Interviewer: The target is a DUF370 domain-containing protein from Heyndrickxia.

Target sequence: MYLHVGEDVMVRADEIIAIIDKGSVNQSVIMQEFFQSKKKGMINLSKGKFKSLVITDHQHYLSPLSSSTLLKRLN

Starting nanobody, with each chain numbered sequentially: QLQLVESGGGLVQAGGSMRLSCAASGFNEDDIMGWHRQAPGKQRELVAKIWLSLTSYDDSVKGRFTISRDNTKNTVYLQMNSLKVEDTAVYYCAADVITRVSDTDYWGQGTQVTVSS

The two are predicted to dock like this:
């Protein structure tokens, strides 16, 4: 039921809306809309370089884990 | 060690162009960088921001201003074209280093832009 997204942070799998690879951010309507808003709700778990974003209803995470790694863990 | 230093401001005639630079020591493309401005007697307002390759502009400057970033120089630019007297303000470089539930912003000292008619 929980996905480890980096550091000691666990996210409920049923709260996850999307997992977006860093290289795909420019093509993501979700990220384009988020960036146009003034809302701040990202937590950077990577301490610098991140590989993916985990999108939930109320919190977005910058994960040091790749989107393929995170998707594999969900399965 | 995180530091933002603006340069490039000055006096320009309406219709003219100007390029602002922000030396952003200690920041990288994963940080949200932006330009804000504050005219006399007004609140500071967001002008433009950049994150990775995503950009966002205030409606009042869209089509006239371009934000860009050179990650090899750790520098953020604001190219301002078709300047109007209403663009007169102190321009501030800002950085948002995203943390858990944090709204922490870093600010430069500001650079004056004056547009004369």
């Amino acid at each position: 039921m929980y996905l480890h997204v980096g550091e000691d942070v666990m996210v409920r799998a049923d709260e996850i809306i999307a997992i977006i690879d860093k290289g795909s951010v420019n093509q993501s309507v979700i990220m384009q809309e988020f960036f146009q808003s003034k809302k701040k709700g990202m937590i950077n778990l990577s301490k610098g370089k991140f590989k993916s974003l985990v999108i939930t209803d109320h919190q977005h995470y910058l994960s040091p884990l790749s989107s393929s790694t995170l998707l594999k863990r969900l399965n | 060690q995180l530091q933002l230093v603006e340069s490039g401001g000055g006096l320009v005639q309406a219709g003219g162009s100007m390029r602002l630079s922000c030396a952003a020591s200690g920041f990288n493309e994963d940080d949200i960088m932006g330009w804000h401005r504050q005219a006399p007697g007004k609140q500071r307002e967001l002008v433009a921001k950049i994150w990775l390759s995503l950009t966002s502009y205030d409606d009042s400057v869209k089509g006239r201003f371009t934000i860009s970033r050179d990650n090899t120089k750790n520098t953020v630019y604001l190219q301002m074209n078709s300047l109007k007297v209403e663009d007169t303000a102190v321009y501030y470089c800002a950085a948002d280093v995203i943390t858990r539930v944090s709204d922490t912003d870093y600010w430069g000292q500001g650079t004056q832009v004056t547009v004369s008619s």

Designer: Every structure and binding outcome discussed here is a computational prediction, not a measurement.

Interviewer: What does I32R+W51Y+L52F do to the starting nanobody?

Designer: It makes a far poorer predicted binder. In CDR1, I32 originally rests against target F35. In CDR2, L52 meets target V25, and W51 lies among target M31, F35, M42, F50, L53 and L62. The variant has no reliable placement. Adding charge and shrinking the tryptophan may suit this greasy surface badly, but the changes cannot be separated.

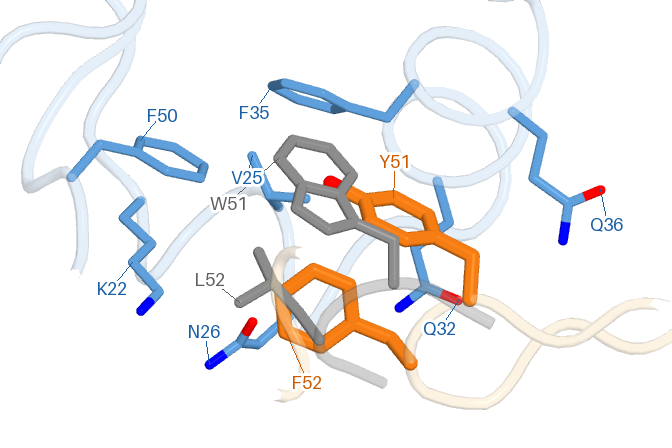
W51Y+L52F near target V25, F35 and F50, with old side chains gray, new ones orange and target residues blue. In every panel, a dashed line is a polar contact in that particular model; a bond that most other predictions lack is treated as absent in the text.

Interviewer: And R100I, in CDR3?

Designer: Predicted affinity is essentially unchanged. The arginine has no stable partner, while isoleucine leans on target L45. That nonpolar contact brings no clear benefit, so the start remains the baseline.

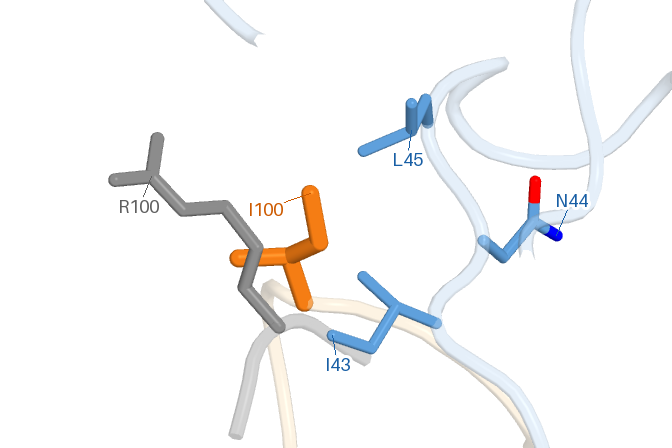
R100I beside target I43, N44 and L45, with the old binder laid onto the new pose.

Interviewer: How does S56Y+I98V+D103E fare?

Designer: The modelled interface improves, and this becomes the baseline. In CDR2, Y56 keeps serine's contacts with target F35 and Q36 and reaches farther to hydrogen-bond with K38. In CDR3, V98 retains target M42 and adds I43 and N44, with a backbone hydrogen bond to the latter. E103 meets target K40, where the shorter aspartate has no steady partner.

Binder T99 also gains a backbone hydrogen bond with target N44, and binder R100 gains salt bridges to target E7 and D8. CDR3 seems to settle along the target's strand, though this design alone credits no single change.

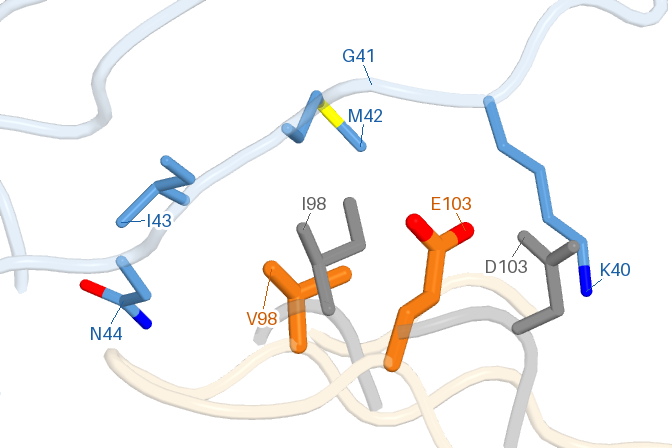
I98V+D103E beside target K40, M42, I43 and N44.

Interviewer: What about I32E+S53G+L54I on that baseline?

Designer: Predicted affinity is much lower. In the baseline, binder I32 touches target F35 and M42, while in CDR2, S53 grazes target N26 and L54 nestles among target V25, M31, Q32 and F35. The variant finds no convincing pose. An acid or a differently branched side chain could disturb that nonpolar packing, but no change is isolated.

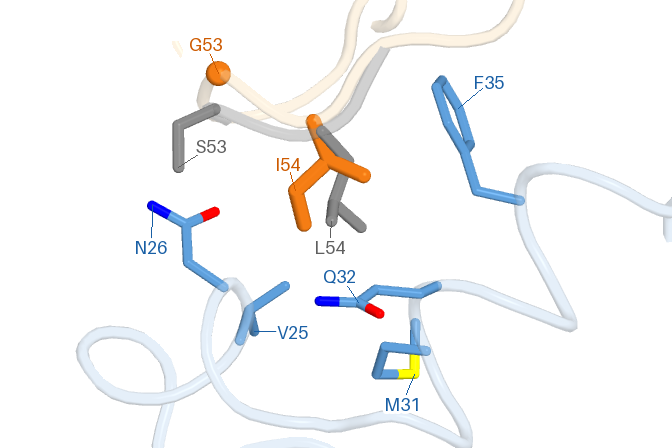
S53G+L54I laid onto the earlier pose, near target V25, N26, M31 and F35.

Interviewer: What happens with L54Y alone?

Designer: The modelled interface deteriorates sharply. Leucine fits against the target's helical residues V25, M31, Q32 and F35, whereas tyrosine leaves the nanobody's position uncertain. Its rigid ring is probably too large for the space.

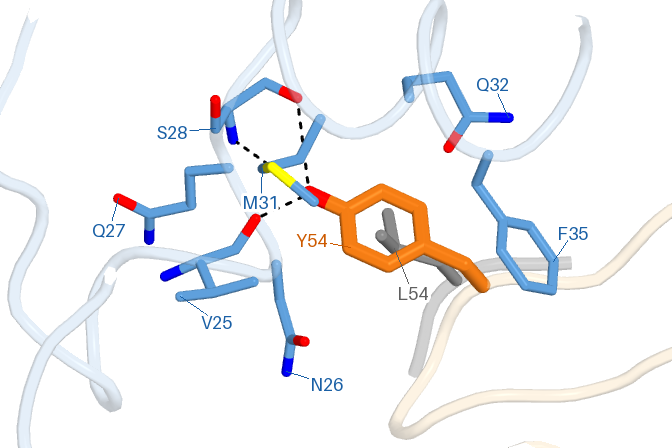
L54Y among target V25, M31, Q32 and F35.

Interviewer: And K49L, in the binder's CDR2?

Designer: That is a much poorer predicted binder. Lysine lies against target F35, and with leucine no dependable complex emerges. Being nonpolar is evidently not enough here; lysine's reach, or its positive charge near an aromatic ring, may matter.

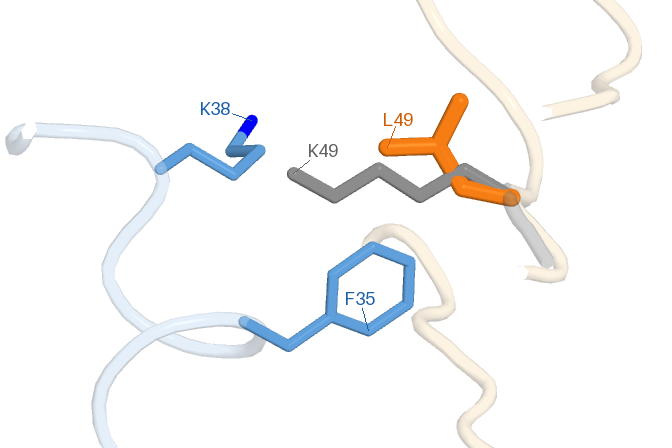
Binder K49L beside target F35 and K38.

Interviewer: What does L52D do?

Designer: It lowers predicted affinity greatly. Leucine covers target V25 and F50, while aspartate gives up both and only brushes target K22. A short, charged group that prefers water is probably a poor match for this hydrophobic patch.

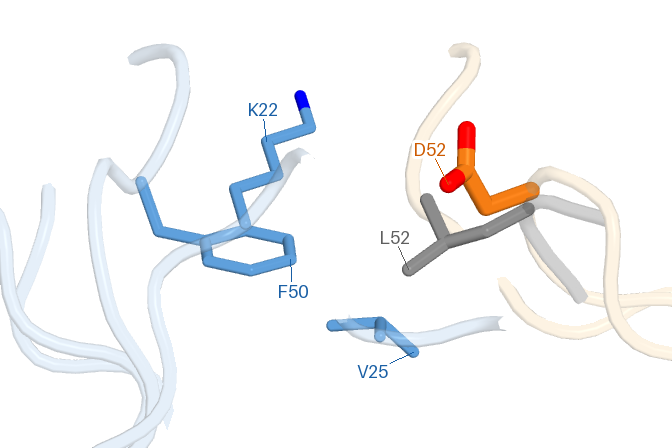
L52D near target K22, V25 and F50.

Interviewer: What about going back to serine with Y56S?

Designer: The design is a poorer predicted binder. Serine touches only target F35, losing tyrosine's contact with Q36 and its hydrogen bond to K38. This isolates a contribution from Y56, plausibly through its broad ring and far-reaching hydroxyl, and it stays.

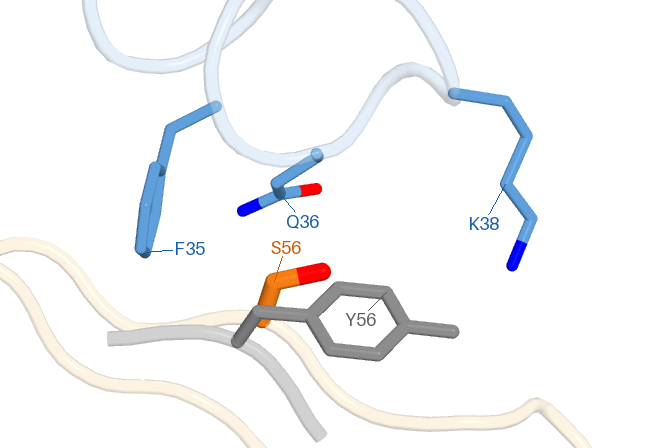
Y56S beside target F35, Q36 and K38.

Interviewer: How does L52R compare with the baseline?

Designer: Its predicted affinity is far lower. Leucine's packing against target V25 and F50 gives way to an unreliable pose. Since either charge fares badly here, the position appears to need a nonpolar side chain.

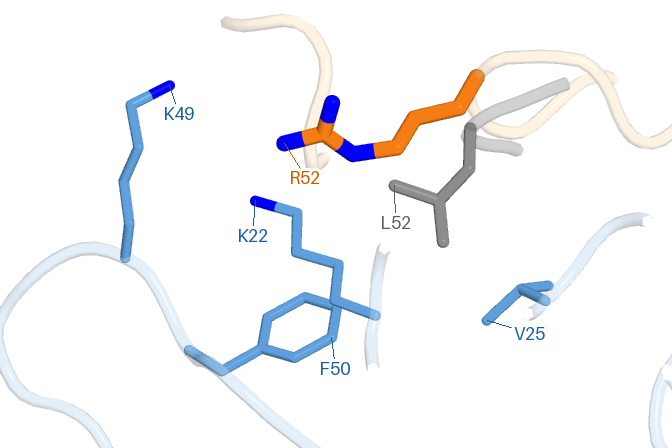
L52R laid onto the earlier pose, near target K22, V25, K49 and F50.

Interviewer: And I50R, also in CDR2?

Designer: The modelled interface is about as good as before. Both side chains only skim target F35, which may explain the tolerance. Binder T55 loses its backbone hydrogen bond to target Q36 without evident cost. The baseline keeps isoleucine.

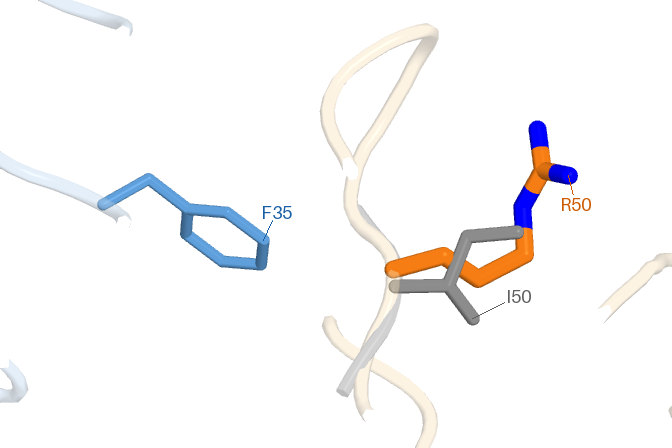
I50R beside target F35.

Interviewer: What comes of N28E+I32W+T99Y?

Designer: A far poorer predicted binder. In CDR1, position 28 loses its faint contact with target K49, and W32 meets target F34 and F35 where isoleucine meets F35 and M42. In CDR3, Y99 merely grazes target M42, I43 and N44, without threonine's backbone bond to N44.

Binder V98 also loses its bond to target N44, while binder W51 and L54 lose target L53 and Q32, respectively. The bulky rings may push the loops out of place, though the blame cannot be divided.

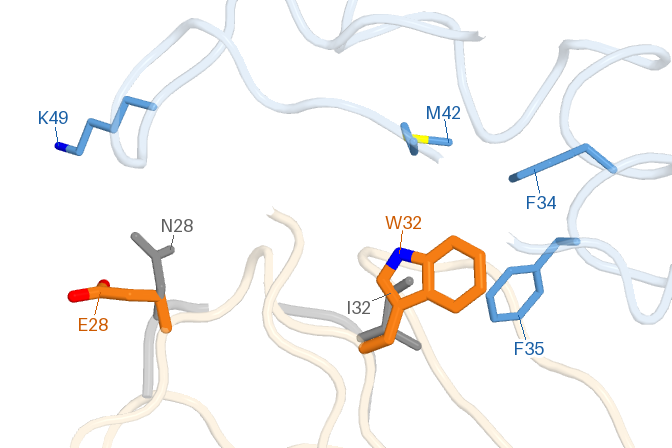
N28E+I32W near target F34, F35, M42 and K49.

Interviewer: What does R100I do on the present baseline?

Designer: Here predicted affinity is lower. Arginine now has salt bridges to target E7 and D8, a backbone bond with N44 and contact with L45. Isoleucine touches target E7, V9 and L45 but cannot pair with charges. Binder V98 and T99 lose their bonds to target N44 too, and binder L54 loses target Q32. A previously neutral change probably costs more because arginine now has partners.

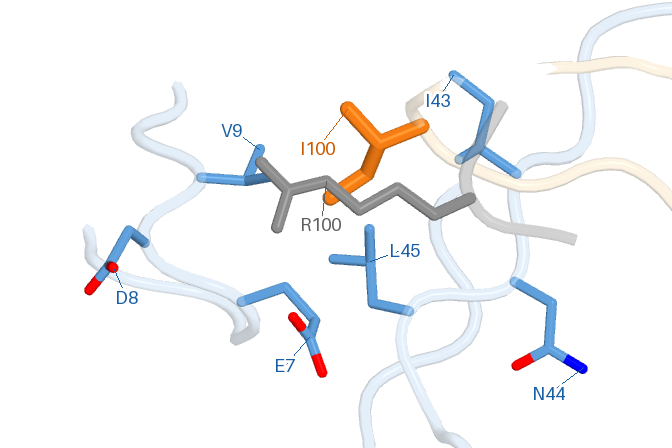
R100I among target E7, D8, V9, N44 and L45.

Interviewer: And N28E by itself?

Designer: The modelled interface deteriorates. Glutamate forms a salt bridge with target K49, which asparagine hardly reaches. However, binder R100 loses its bridge to target D8, and both V98 and R100 lose backbone bonds to target N44. The gain in CDR1 seems to come at the expense of CDR3.

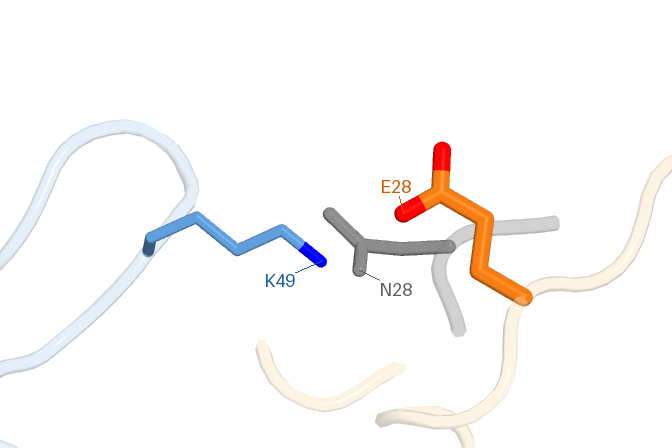
N28E beside target K49.

Interviewer: How about K49V in the binder?

Designer: Predicted affinity is much lower. Lysine's contact with target F35 is replaced by no trustworthy arrangement. Like leucine, valine is shorter and uncharged, so length, charge or both could be what is missing.

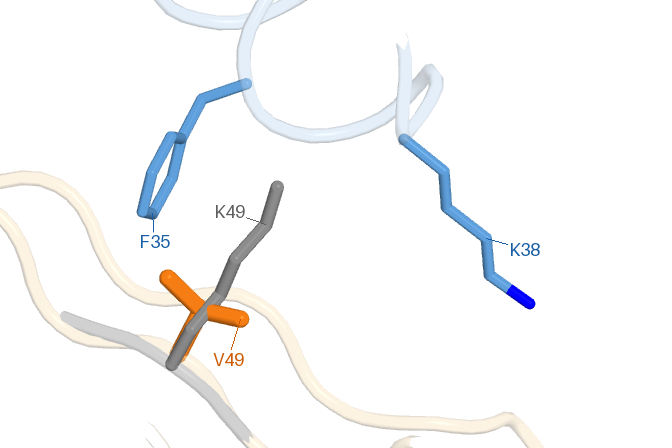
Binder K49V laid onto the earlier pose, beside target F35 and K38.

Interviewer: What does S102G do in CDR3?

Designer: It gives a better predicted binder and is carried forward. Serine has no lasting target contact, and glycine only brushes target M42 and I43. Nearby, though, binder V98 gains target L62, and binder E103 hydrogen-bonds to the backbone of target G41 and M42. Glycine's small size and backbone freedom may let its neighbours sit closer.

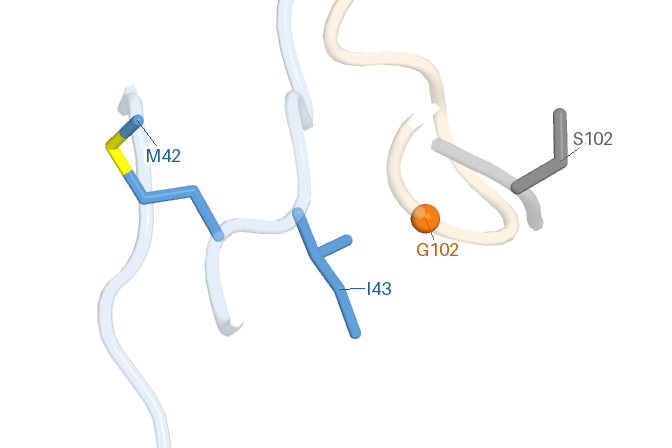
S102G beside target M42 and I43.

Interviewer: And I32E alone, on this baseline?

Designer: The modelled interface deteriorates severely. Isoleucine rests on target F35, whereas glutamate pairs with target K39 and the pose shifts. Binder W51 trades target M31 and M42 for Q32 and Q36, binder L52 picks up target Q32, and binder K49 leaves target F35. The salt bridge apparently cannot repay the lost hydrophobic packing.

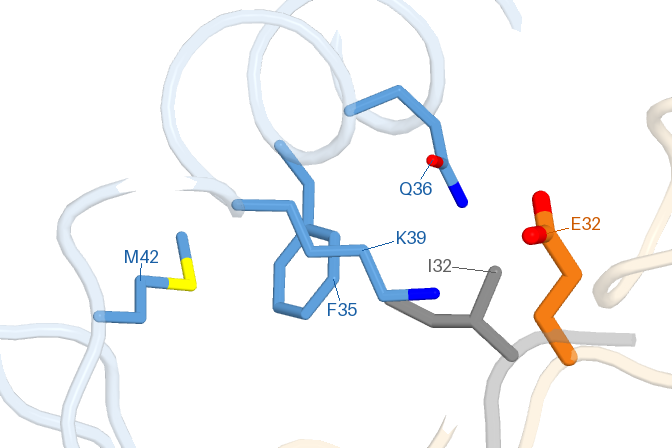
I32E near target F35, Q36, K39 and M42.

Interviewer: What about S53G alone?

Designer: Predicted affinity is higher, making this the baseline. Serine and glycine both just graze target N26, so the contacts do not explain it. Glycine might ease the CDR2 turn between L52 and L54. The result also suggests that I32E+S53G+L54I suffers from its other changes.

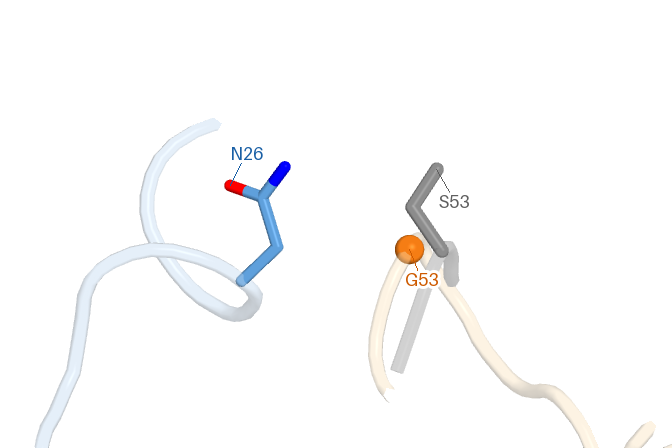
S53G beside target N26.

Interviewer: How does L54F fare?

Designer: It is a much poorer predicted binder. Phenylalanine touches the same target residues as leucine: V25, N26, M31, Q32 and F35. Yet binder W51 loses target L53, and binder T55 loses its backbone bond to target Q36. As with tyrosine, the ring may be too bulky, propping its neighbours away.

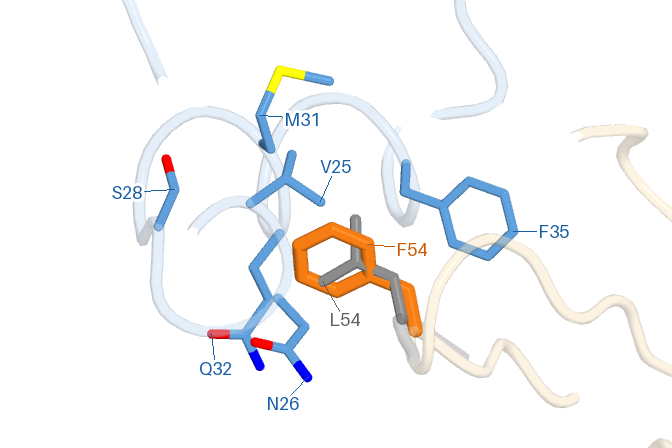
L54F among target V25, N26, M31, Q32 and F35.

Interviewer: And G53D?

Designer: Predicted affinity is lower, so glycine stays. Aspartate makes fuller contact with target N26, which does not account for the decline. With glycine ahead of both serine and aspartate, backbone freedom may count for more here than contact.

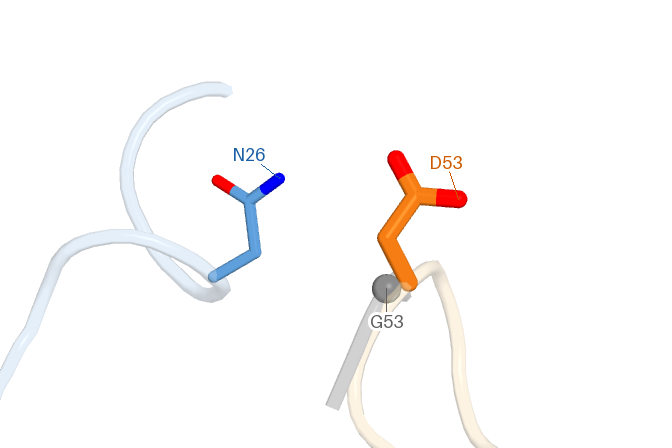
G53D beside target N26.

Interviewer: Which design is best overall?

Designer: The one carrying S53G+S56Y+I98V+S102G+D103E. It is a far better predicted binder than the start, with a confidently modelled interface.

Its sequence: QLQLVESGGGLVQAGGSMRLSCAASGFNEDDIMGWHRQAPGKQRELVAKIWLGLTYYDDSVKGRFTISRDNTKNTVYLQMNSLKVEDTAVYYCAADVVTRVGETDYWGQGTQVTVSS

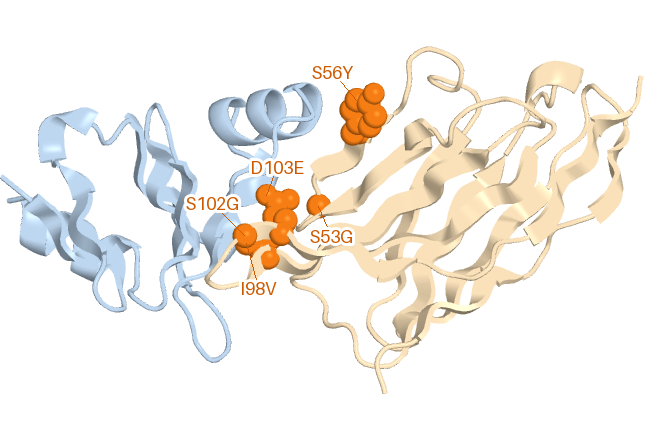
The whole final complex, with the target pale blue, the binder pale orange and side chains that differ from the start as orange spheres.

Interviewer: What does this target want from a binder?

Designer: The predictions favor closely fitted hydrophobic cover around target F35, V25, M31 and F50. On the binder, that means isoleucine at 32, leucines at 52 and 54, and probably tryptophan at 51, though it is never changed alone. Lysine is preferred at binder position 49, and tyrosine at 56, where it reaches target K38.

They also favor a CDR3 lying along target M42 to N44, with backbone hydrogen bonds from binder V98 and T99. Charged residues flank it: binder R100 pairs with target D8, binder D96 and D105 pair with target K40, and binder E103 bonds to the target's backbone. Glycine suits binder positions 53 and 102, which scarcely touch the target.

In the binder, the predictions argue against charge at 32 or 52, aromatic rings at 54, leucine or valine at 49, acids at 28 or 53, and removing R100 once it has partners. A new contact is not expected to help if it unseats the packing and backbone bonds already there.